Minibinder design review: the transcriptional repressor MprA from Blautia

The binder covers a mostly helical surface of MprA. One target helix and the loop after it present a strip of nonpolar and small polar side chains, a second helical stretch adds a serine and lysines, and a third completes the site. Structures and outcomes here are all computed rather than measured, and real binding may differ.

Target sequence: MQNVKDENVMRLLKKLNLAMESLGNAMMVKHGMSAAQCNVLGYLTDHEEQNICARDLHISLGLSKANVSSLLKKLKNGGYIDFMPDPSDERLKHICLTERADELKDEIEQGFNNLEGCMYQGFTEGEKLLLSELLGRMLSNLKQ

Starting binder: FSFFDGGENLPSLEDAVEDFIRELEGNDDNDDDDEAFLAALRRMLRLAKGAKTLEEFERRLLQ

The binder has three helices. Its N-terminal loop lays phenylalanines against target L23, A26, L115 and C118, its helices cover the strip from target A19 to S34, and an acidic stretch leading into helix 2 meets target S70 and K74. Every mutation is in the binder, and each design is built on the running best, initially this starting sequence.

The first design is F20T/A40S. Binder F20, in helix 1, rests on target G32, and A40, in helix 2, grazes target N25. Predicted binding is better than that of the starting binder, and both mutations are carried forward. S40 hydrogen-bonds to target N25, T20 only skims target V29 and G32, and binder L41 settles against V29. The added hydroxyl may help, as may the reduced bulk at position 20, but their effects cannot be separated.

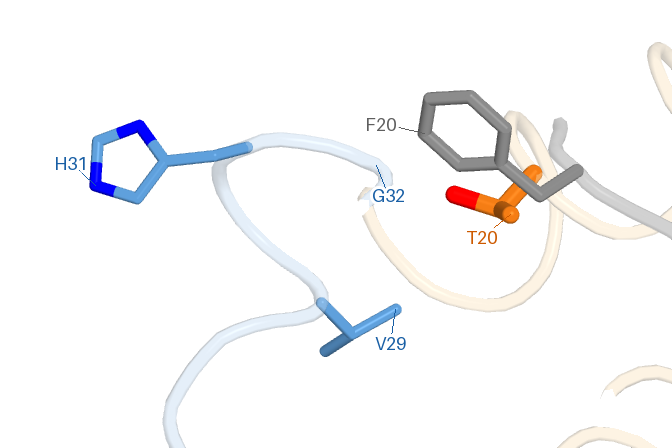
F20T beside target V29, H31 and G32, with the old side chain gray, the new one orange and target residues blue. Each close-up shows one of several predicted models, with close polar atoms joined by dashes; the text goes by what most predictions agree on, which may be fewer bonds.

A16Y/L61F enlarges A16 in helix 1, which touches target V29 and K30, and L61 in helix 3, which lies on target S22 and L23. The binder is predicted to bind far more loosely. Both rings keep those partners and F61 reaches target A26, but binder F3 loses target C118 and binder L62 loses target A19. The extra bulk may shift neighboring side chains out of place.

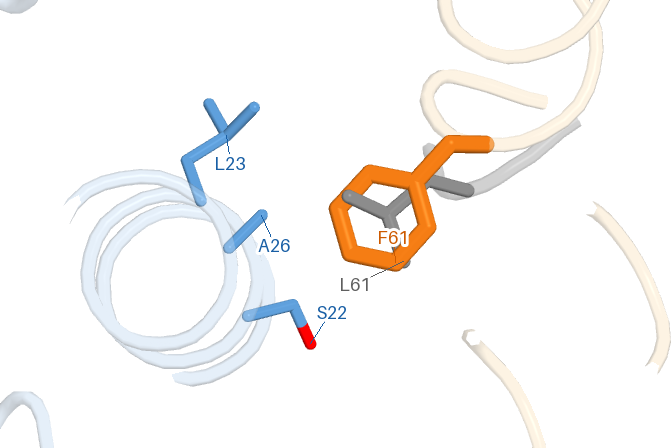
L61F with target S22, L23 and A26.

In L13Y/D34P, the helix 1 leucine starts out brushing target A26 and V29, and the helix 2 aspartate forms a salt bridge with target K74. The expected effect is much weaker binding. No reliable bound arrangement emerges, so new contacts cannot be read. Proline removes a charge and may distort the helix, while tyrosine may be too large for its site.

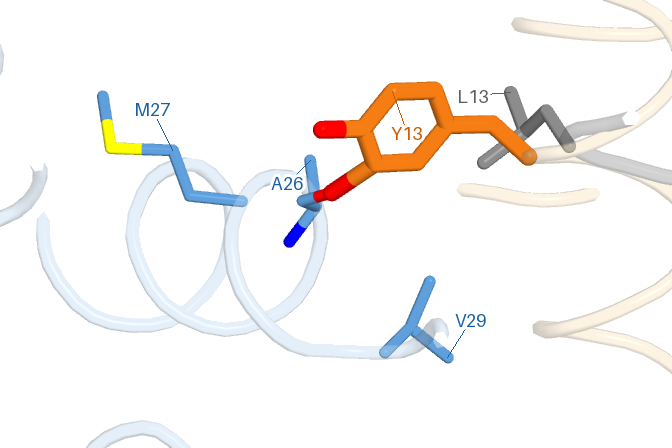
L13Y near target A26, M27 and V29.

The next change is F37T/S40Q, in helix 2, where F37 sits against target N25, M33 and S34 and S40 hydrogen-bonds to N25. The modelled hold on the target is far looser, and the binder's placement becomes uncertain. Threonine probably cannot fill the space left by the ring, and glutamine may be too long to reproduce the serine's bond.

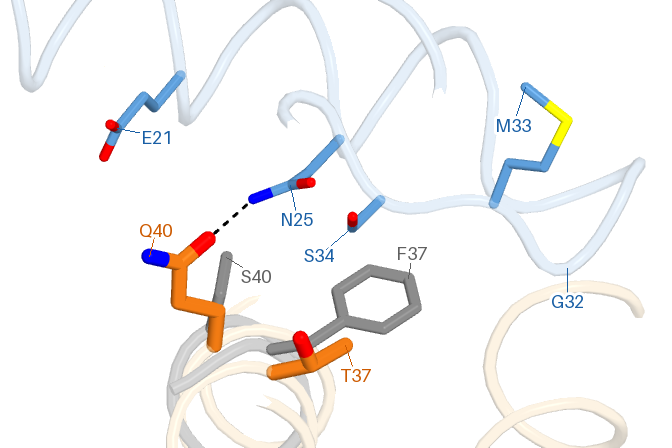
F37T/S40Q among target E21, N25, G32, M33 and S34.

F3Y/F57Y adds a hydroxyl to F3, which lies in the N-terminal loop against target L23 and C118, and to F57, which meets target A26 from helix 3. Predicted binding is far worse than that of the running best. Y3 keeps its partners, while Y57 retains only a glancing contact with A26. A plausible cost is burying polar groups on a nonpolar surface.

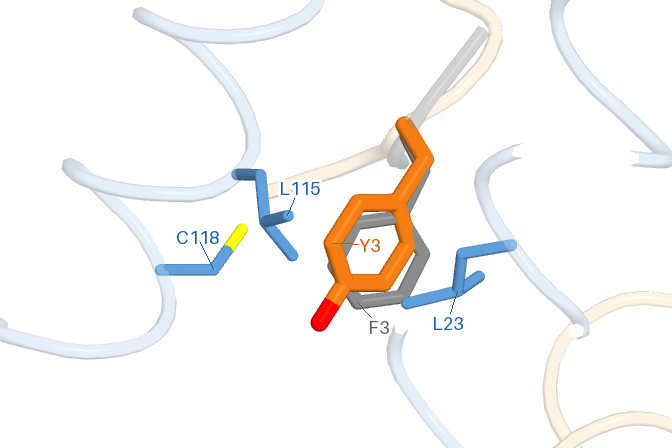
F3Y with target L23, L115 and C118.

L41F/M44Y puts rings into helix 2, where L41 contacts target V29 and M44 covers target N25 and A26. The binder is expected to bind much more loosely. It cannot be placed on the target with confidence, perhaps because the helices sit too close here to admit one or both rings.

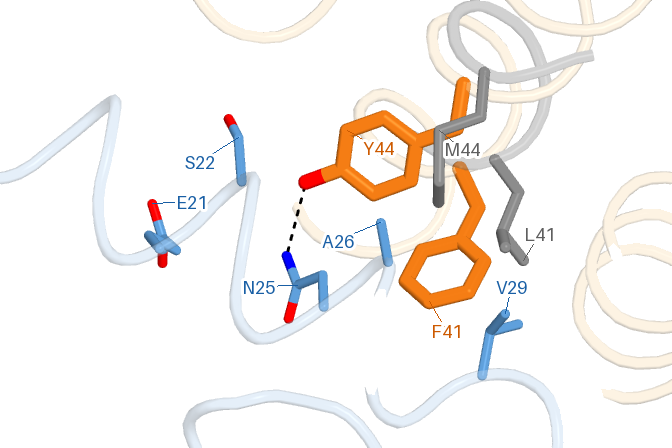
L41F/M44Y facing target E21, S22, N25, A26 and V29.

D33R/F37R replaces binder D33, which pairs with target K74 from the start of helix 2, and F37, the ring on target N25, M33 and S34. The predicted effect is that binding gets much weaker, with no dependable structure for the complex. Arginine at position 33 could repel the lysine, and at position 37 it puts a flexible, charged chain where a flat hydrophobic one was.

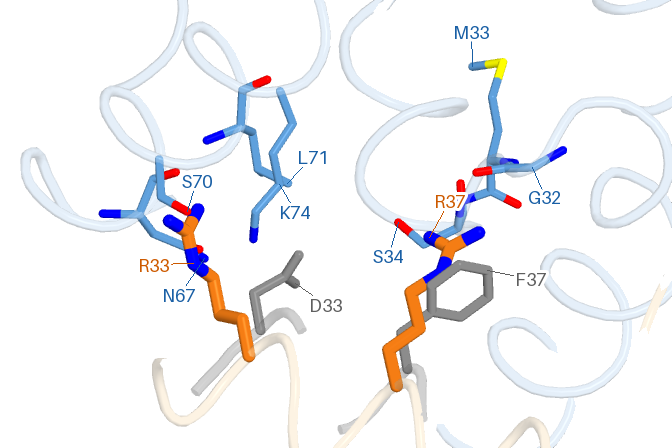
D33R/F37R laid onto the earlier design's pose, with target G32, M33, S34, N67, S70, L71 and K74.

D5Q/M44E changes a loop aspartate at the edge of target K30 and the methionine over target N25 and A26. The computed hold is far looser. E44 keeps the same neighbors, Q5 lightly touches target E107, Q110, G111 and N114, and binder F3 gains a backbone hydrogen bond with N114. The cost of partly burying a carboxylate at position 44 may outweigh such gains.

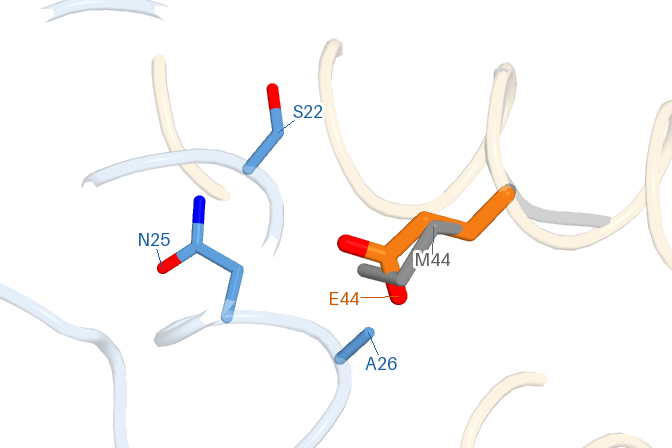
M44E with target S22, N25 and A26.

D5E/D31E lengthens two loop acids: D5, in faint contact with target K30, and D31, which hydrogen-bonds to target S70 and forms a salt bridge with K74. Predicted binding is worse than that of the running best. E31 keeps S70 but loses K74, although E5 bonds to target Q110 and N114 and binder D29 pairs with target K73. With charge unchanged, the result suggests that side-chain reach matters.

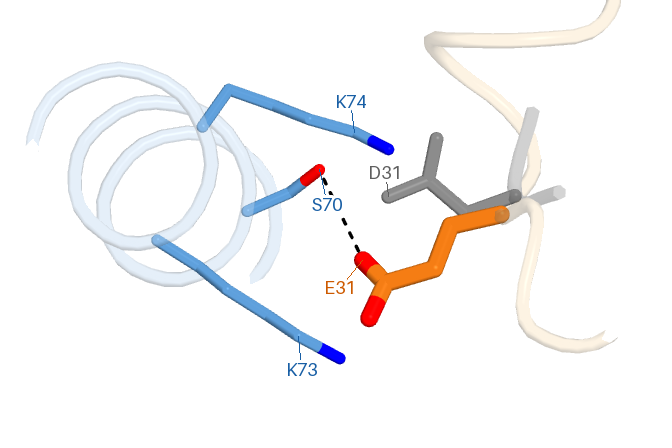
D31E beside target S70, K73 and K74.

F37Y/L61F alters the ring on target N25, M33 and S34 and the leucine on target S22 and L23. The binder is predicted to bind more loosely. Y37 preserves its packing and adds a hydrogen bond to the backbone of target M33. As in the earlier L61F design, F61 reaches target A26 while binder L62 leaves target A19, which casts suspicion on L61F without isolating it.

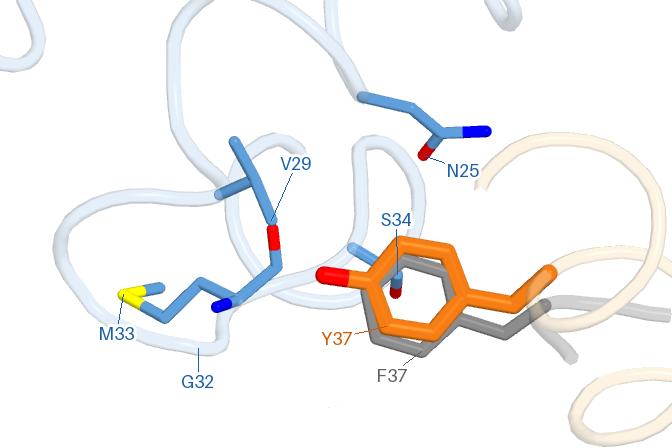
F37Y among target N25, V29, G32, M33 and S34.

F4M/F37L removes two rings, loop residue F4 on target A26 and M27, and F37 on target N25, M33 and S34. The expected effect is much weaker binding. M4 touches the same residues as before, but L37 no longer reaches M33. Hydrophobic character alone seems insufficient at one or both positions, where a broad aromatic face may fit better.

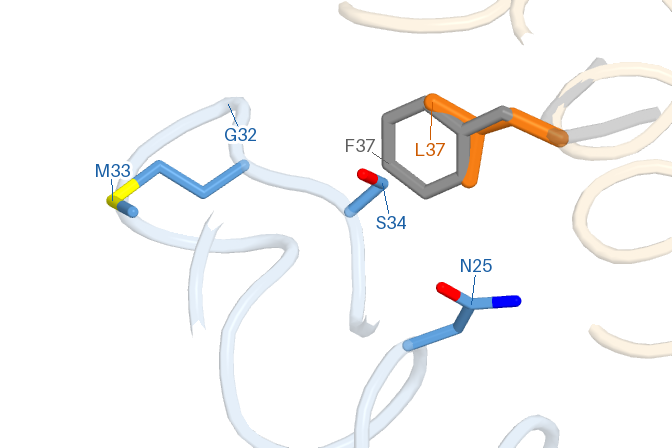
F37L with target N25, G32, M33 and S34.

E23R/A36R places arginines in helices 1 and 2, at positions that have no consistent contact with the target. The modelled hold is tighter, and this design becomes the running best. R23 hydrogen-bonds to the backbone of target G32, while R36 lies along target E21 and forms a salt bridge with it. These long side chains appear to extend the interface without disturbing its center.

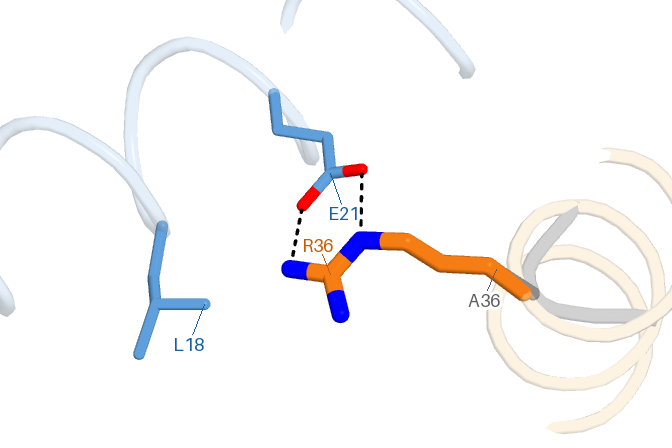
A36R near target L18 and E21.

D33V/D34P removes two acids from the start of helix 2. Binder D33 now only skims target N67, S70, L71 and K74, while D34 pairs with K74. Predicted binding is far worse than that of the running best, and the binder finds no well-defined position. As with the earlier D34P design, lost charge pairing or a strained backbone could be responsible.

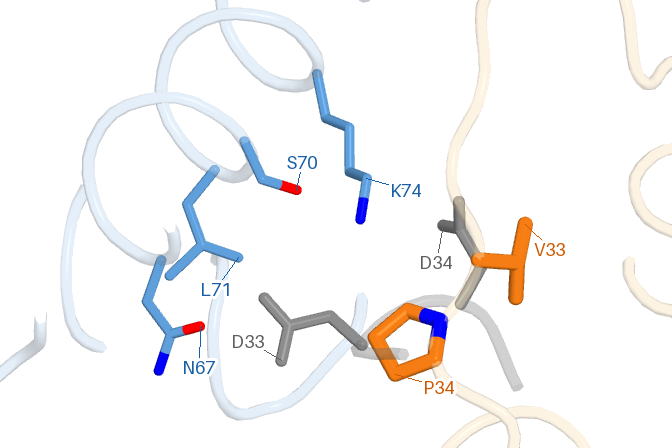
D33V/D34P laid onto the earlier design's pose, with target N67, S70, L71 and K74.

D34W/L61Q exchanges that same partner of target K74, along with the leucine on target S22 and L23. The binder is expected to bind far more loosely. The complex is too uncertain to show new contacts, but tryptophan cannot form the salt bridge, and glutamine is probably a poor match for the target's leucine.

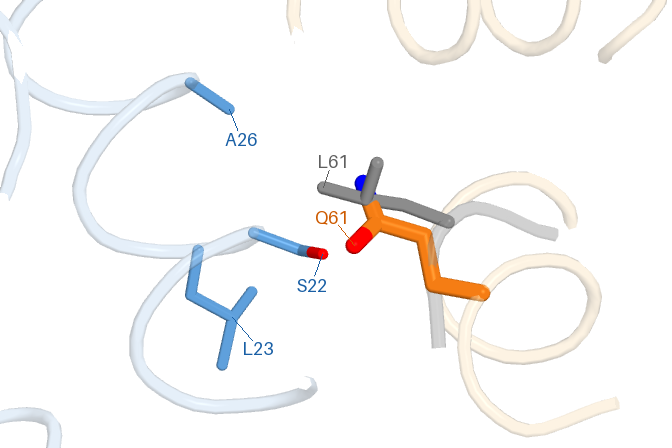
L61Q laid onto the earlier design's pose, with target S22, L23 and A26.

G6P/E58Q changes an N-terminal loop glycine and a helix 3 glutamate, neither in lasting contact with the target. The predicted effect is stronger binding, and both mutations are kept. P6 still has no regular partner and Q58 just grazes target L23, while binder F3 gains packing against target N114 and binder E8 against target K30. The mutated residues' own contacts explain little. Proline may steady the loop, and glutamine may be easier to hold beside a nonpolar patch.

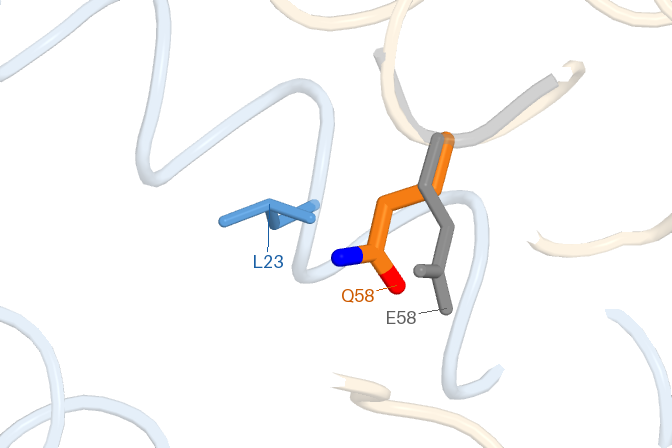
E58Q beside target L23.

In F1V/R23Y, the N-terminal phenylalanine starts on target N114 and C118, and the helix 1 arginine bonds to the backbone of target G32. The computed hold is about the same, so the running best stands. V1 keeps only C118, and Y23 makes no stable contact. The lost interactions appear dispensable, unless the two mutations offset each other.

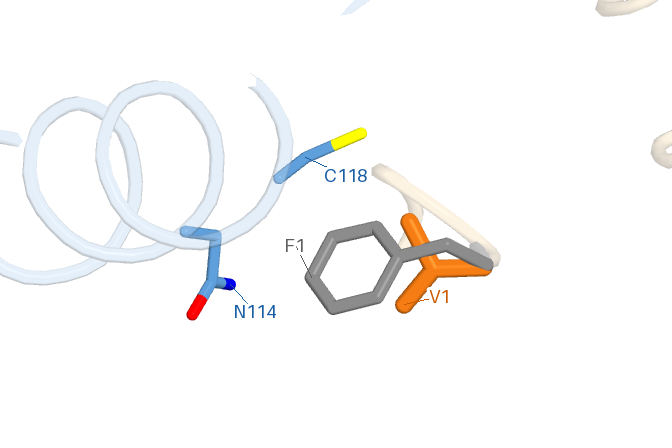
F1V with target N114 and C118.

F4M/F37N returns to binder F4, here resting on target A26, and F37, on target N25, M33 and S34. Predicted binding is far worse than that of the running best. M4 scarcely reaches A26 and N37 only brushes S34. Binder F3 also loses its packing on target N114 and L115, and R36 its packing on target E21, suggesting that removing the rings loosens the wider interface.

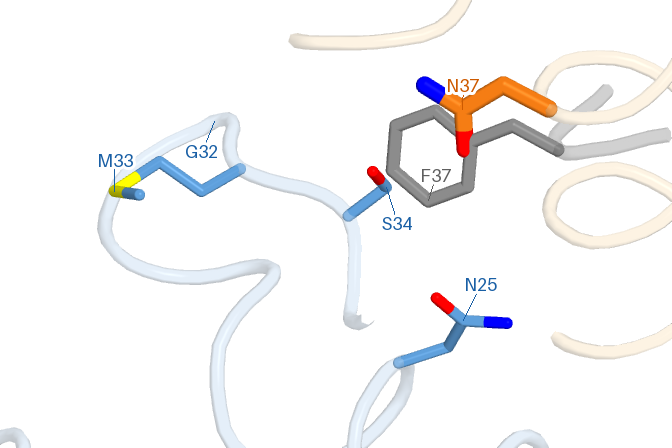
F37N with target N25, G32, M33 and S34.

M44L/L62Y changes the methionine on target N25 and A26 and the helix 3 leucine on target A19 and L23. The binder is predicted to bind more loosely. L44 keeps its partners, but Y62 loses L23 and binder L61 comes away from target S22. The tyrosine may displace the end of helix 3, though the branched L44 could also contribute.

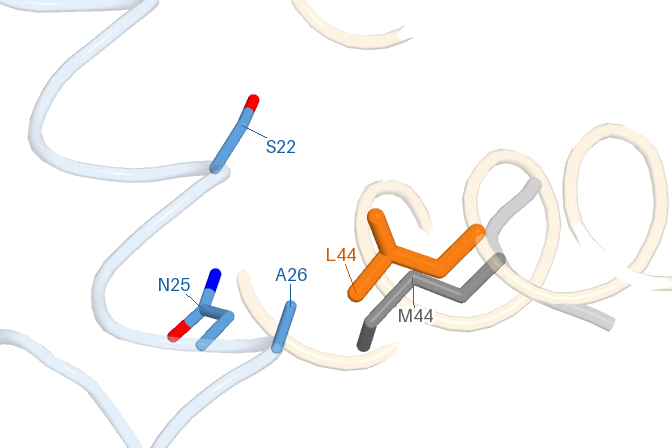
M44L with target S22, N25 and A26.

The best design overall carries G6P/F20T/E23R/A36R/A40S/E58Q. It is predicted to bind far better than the starting binder, and its interface is modelled with confidence.

Final binder: FSFFDPGENLPSLEDAVEDTIRRLEGNDDNDDDDERFLASLRRMLRLAKGAKTLEEFQRRLLQ

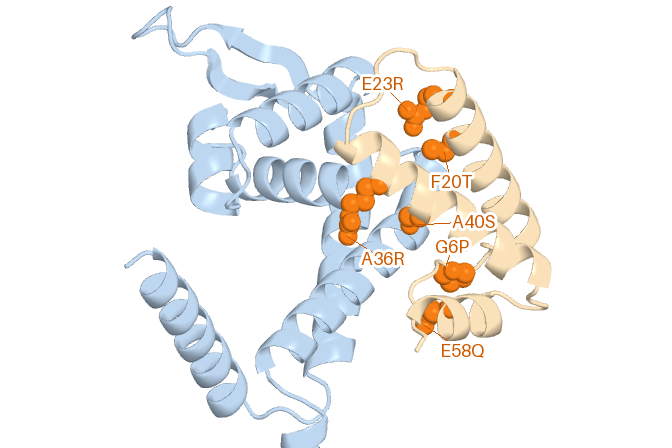
The final complex, with the target pale blue, the binder pale orange and side chains that differ from the start as orange spheres.

Against this target, the predictions favor a closely fitted hydrophobic center with polar contacts around it. Because mutations come in pairs, preferences at single positions remain inferences. The center rests on binder F37 against target N25, M33 and S34; F3 against target L23, M27, N114, L115 and C118; F4, M44 and F57 around target A26; A16, V17 and L41 on target V29; and L61 and L62 on target L23. Phenylalanine is favored at binder positions 3, 4, 37 and 57, and every design that replaces F37 fares worse. The other central positions appear to suit their nonaromatic, nonpolar side chains.

Around the center, the predictions favor aspartates at binder positions 31 and 34 facing target K74, a small hydrogen-bonding side chain at 40 for target N25, and a long basic one at 36 for target E21. Binder P6, T20 and Q58 accompany predicted gains, while positions 1 and 23 seem tolerant of change. The changes to avoid are added bulk, hydroxyls or charges in the center, and loss of the acids or insertion of proline at the start of helix 2.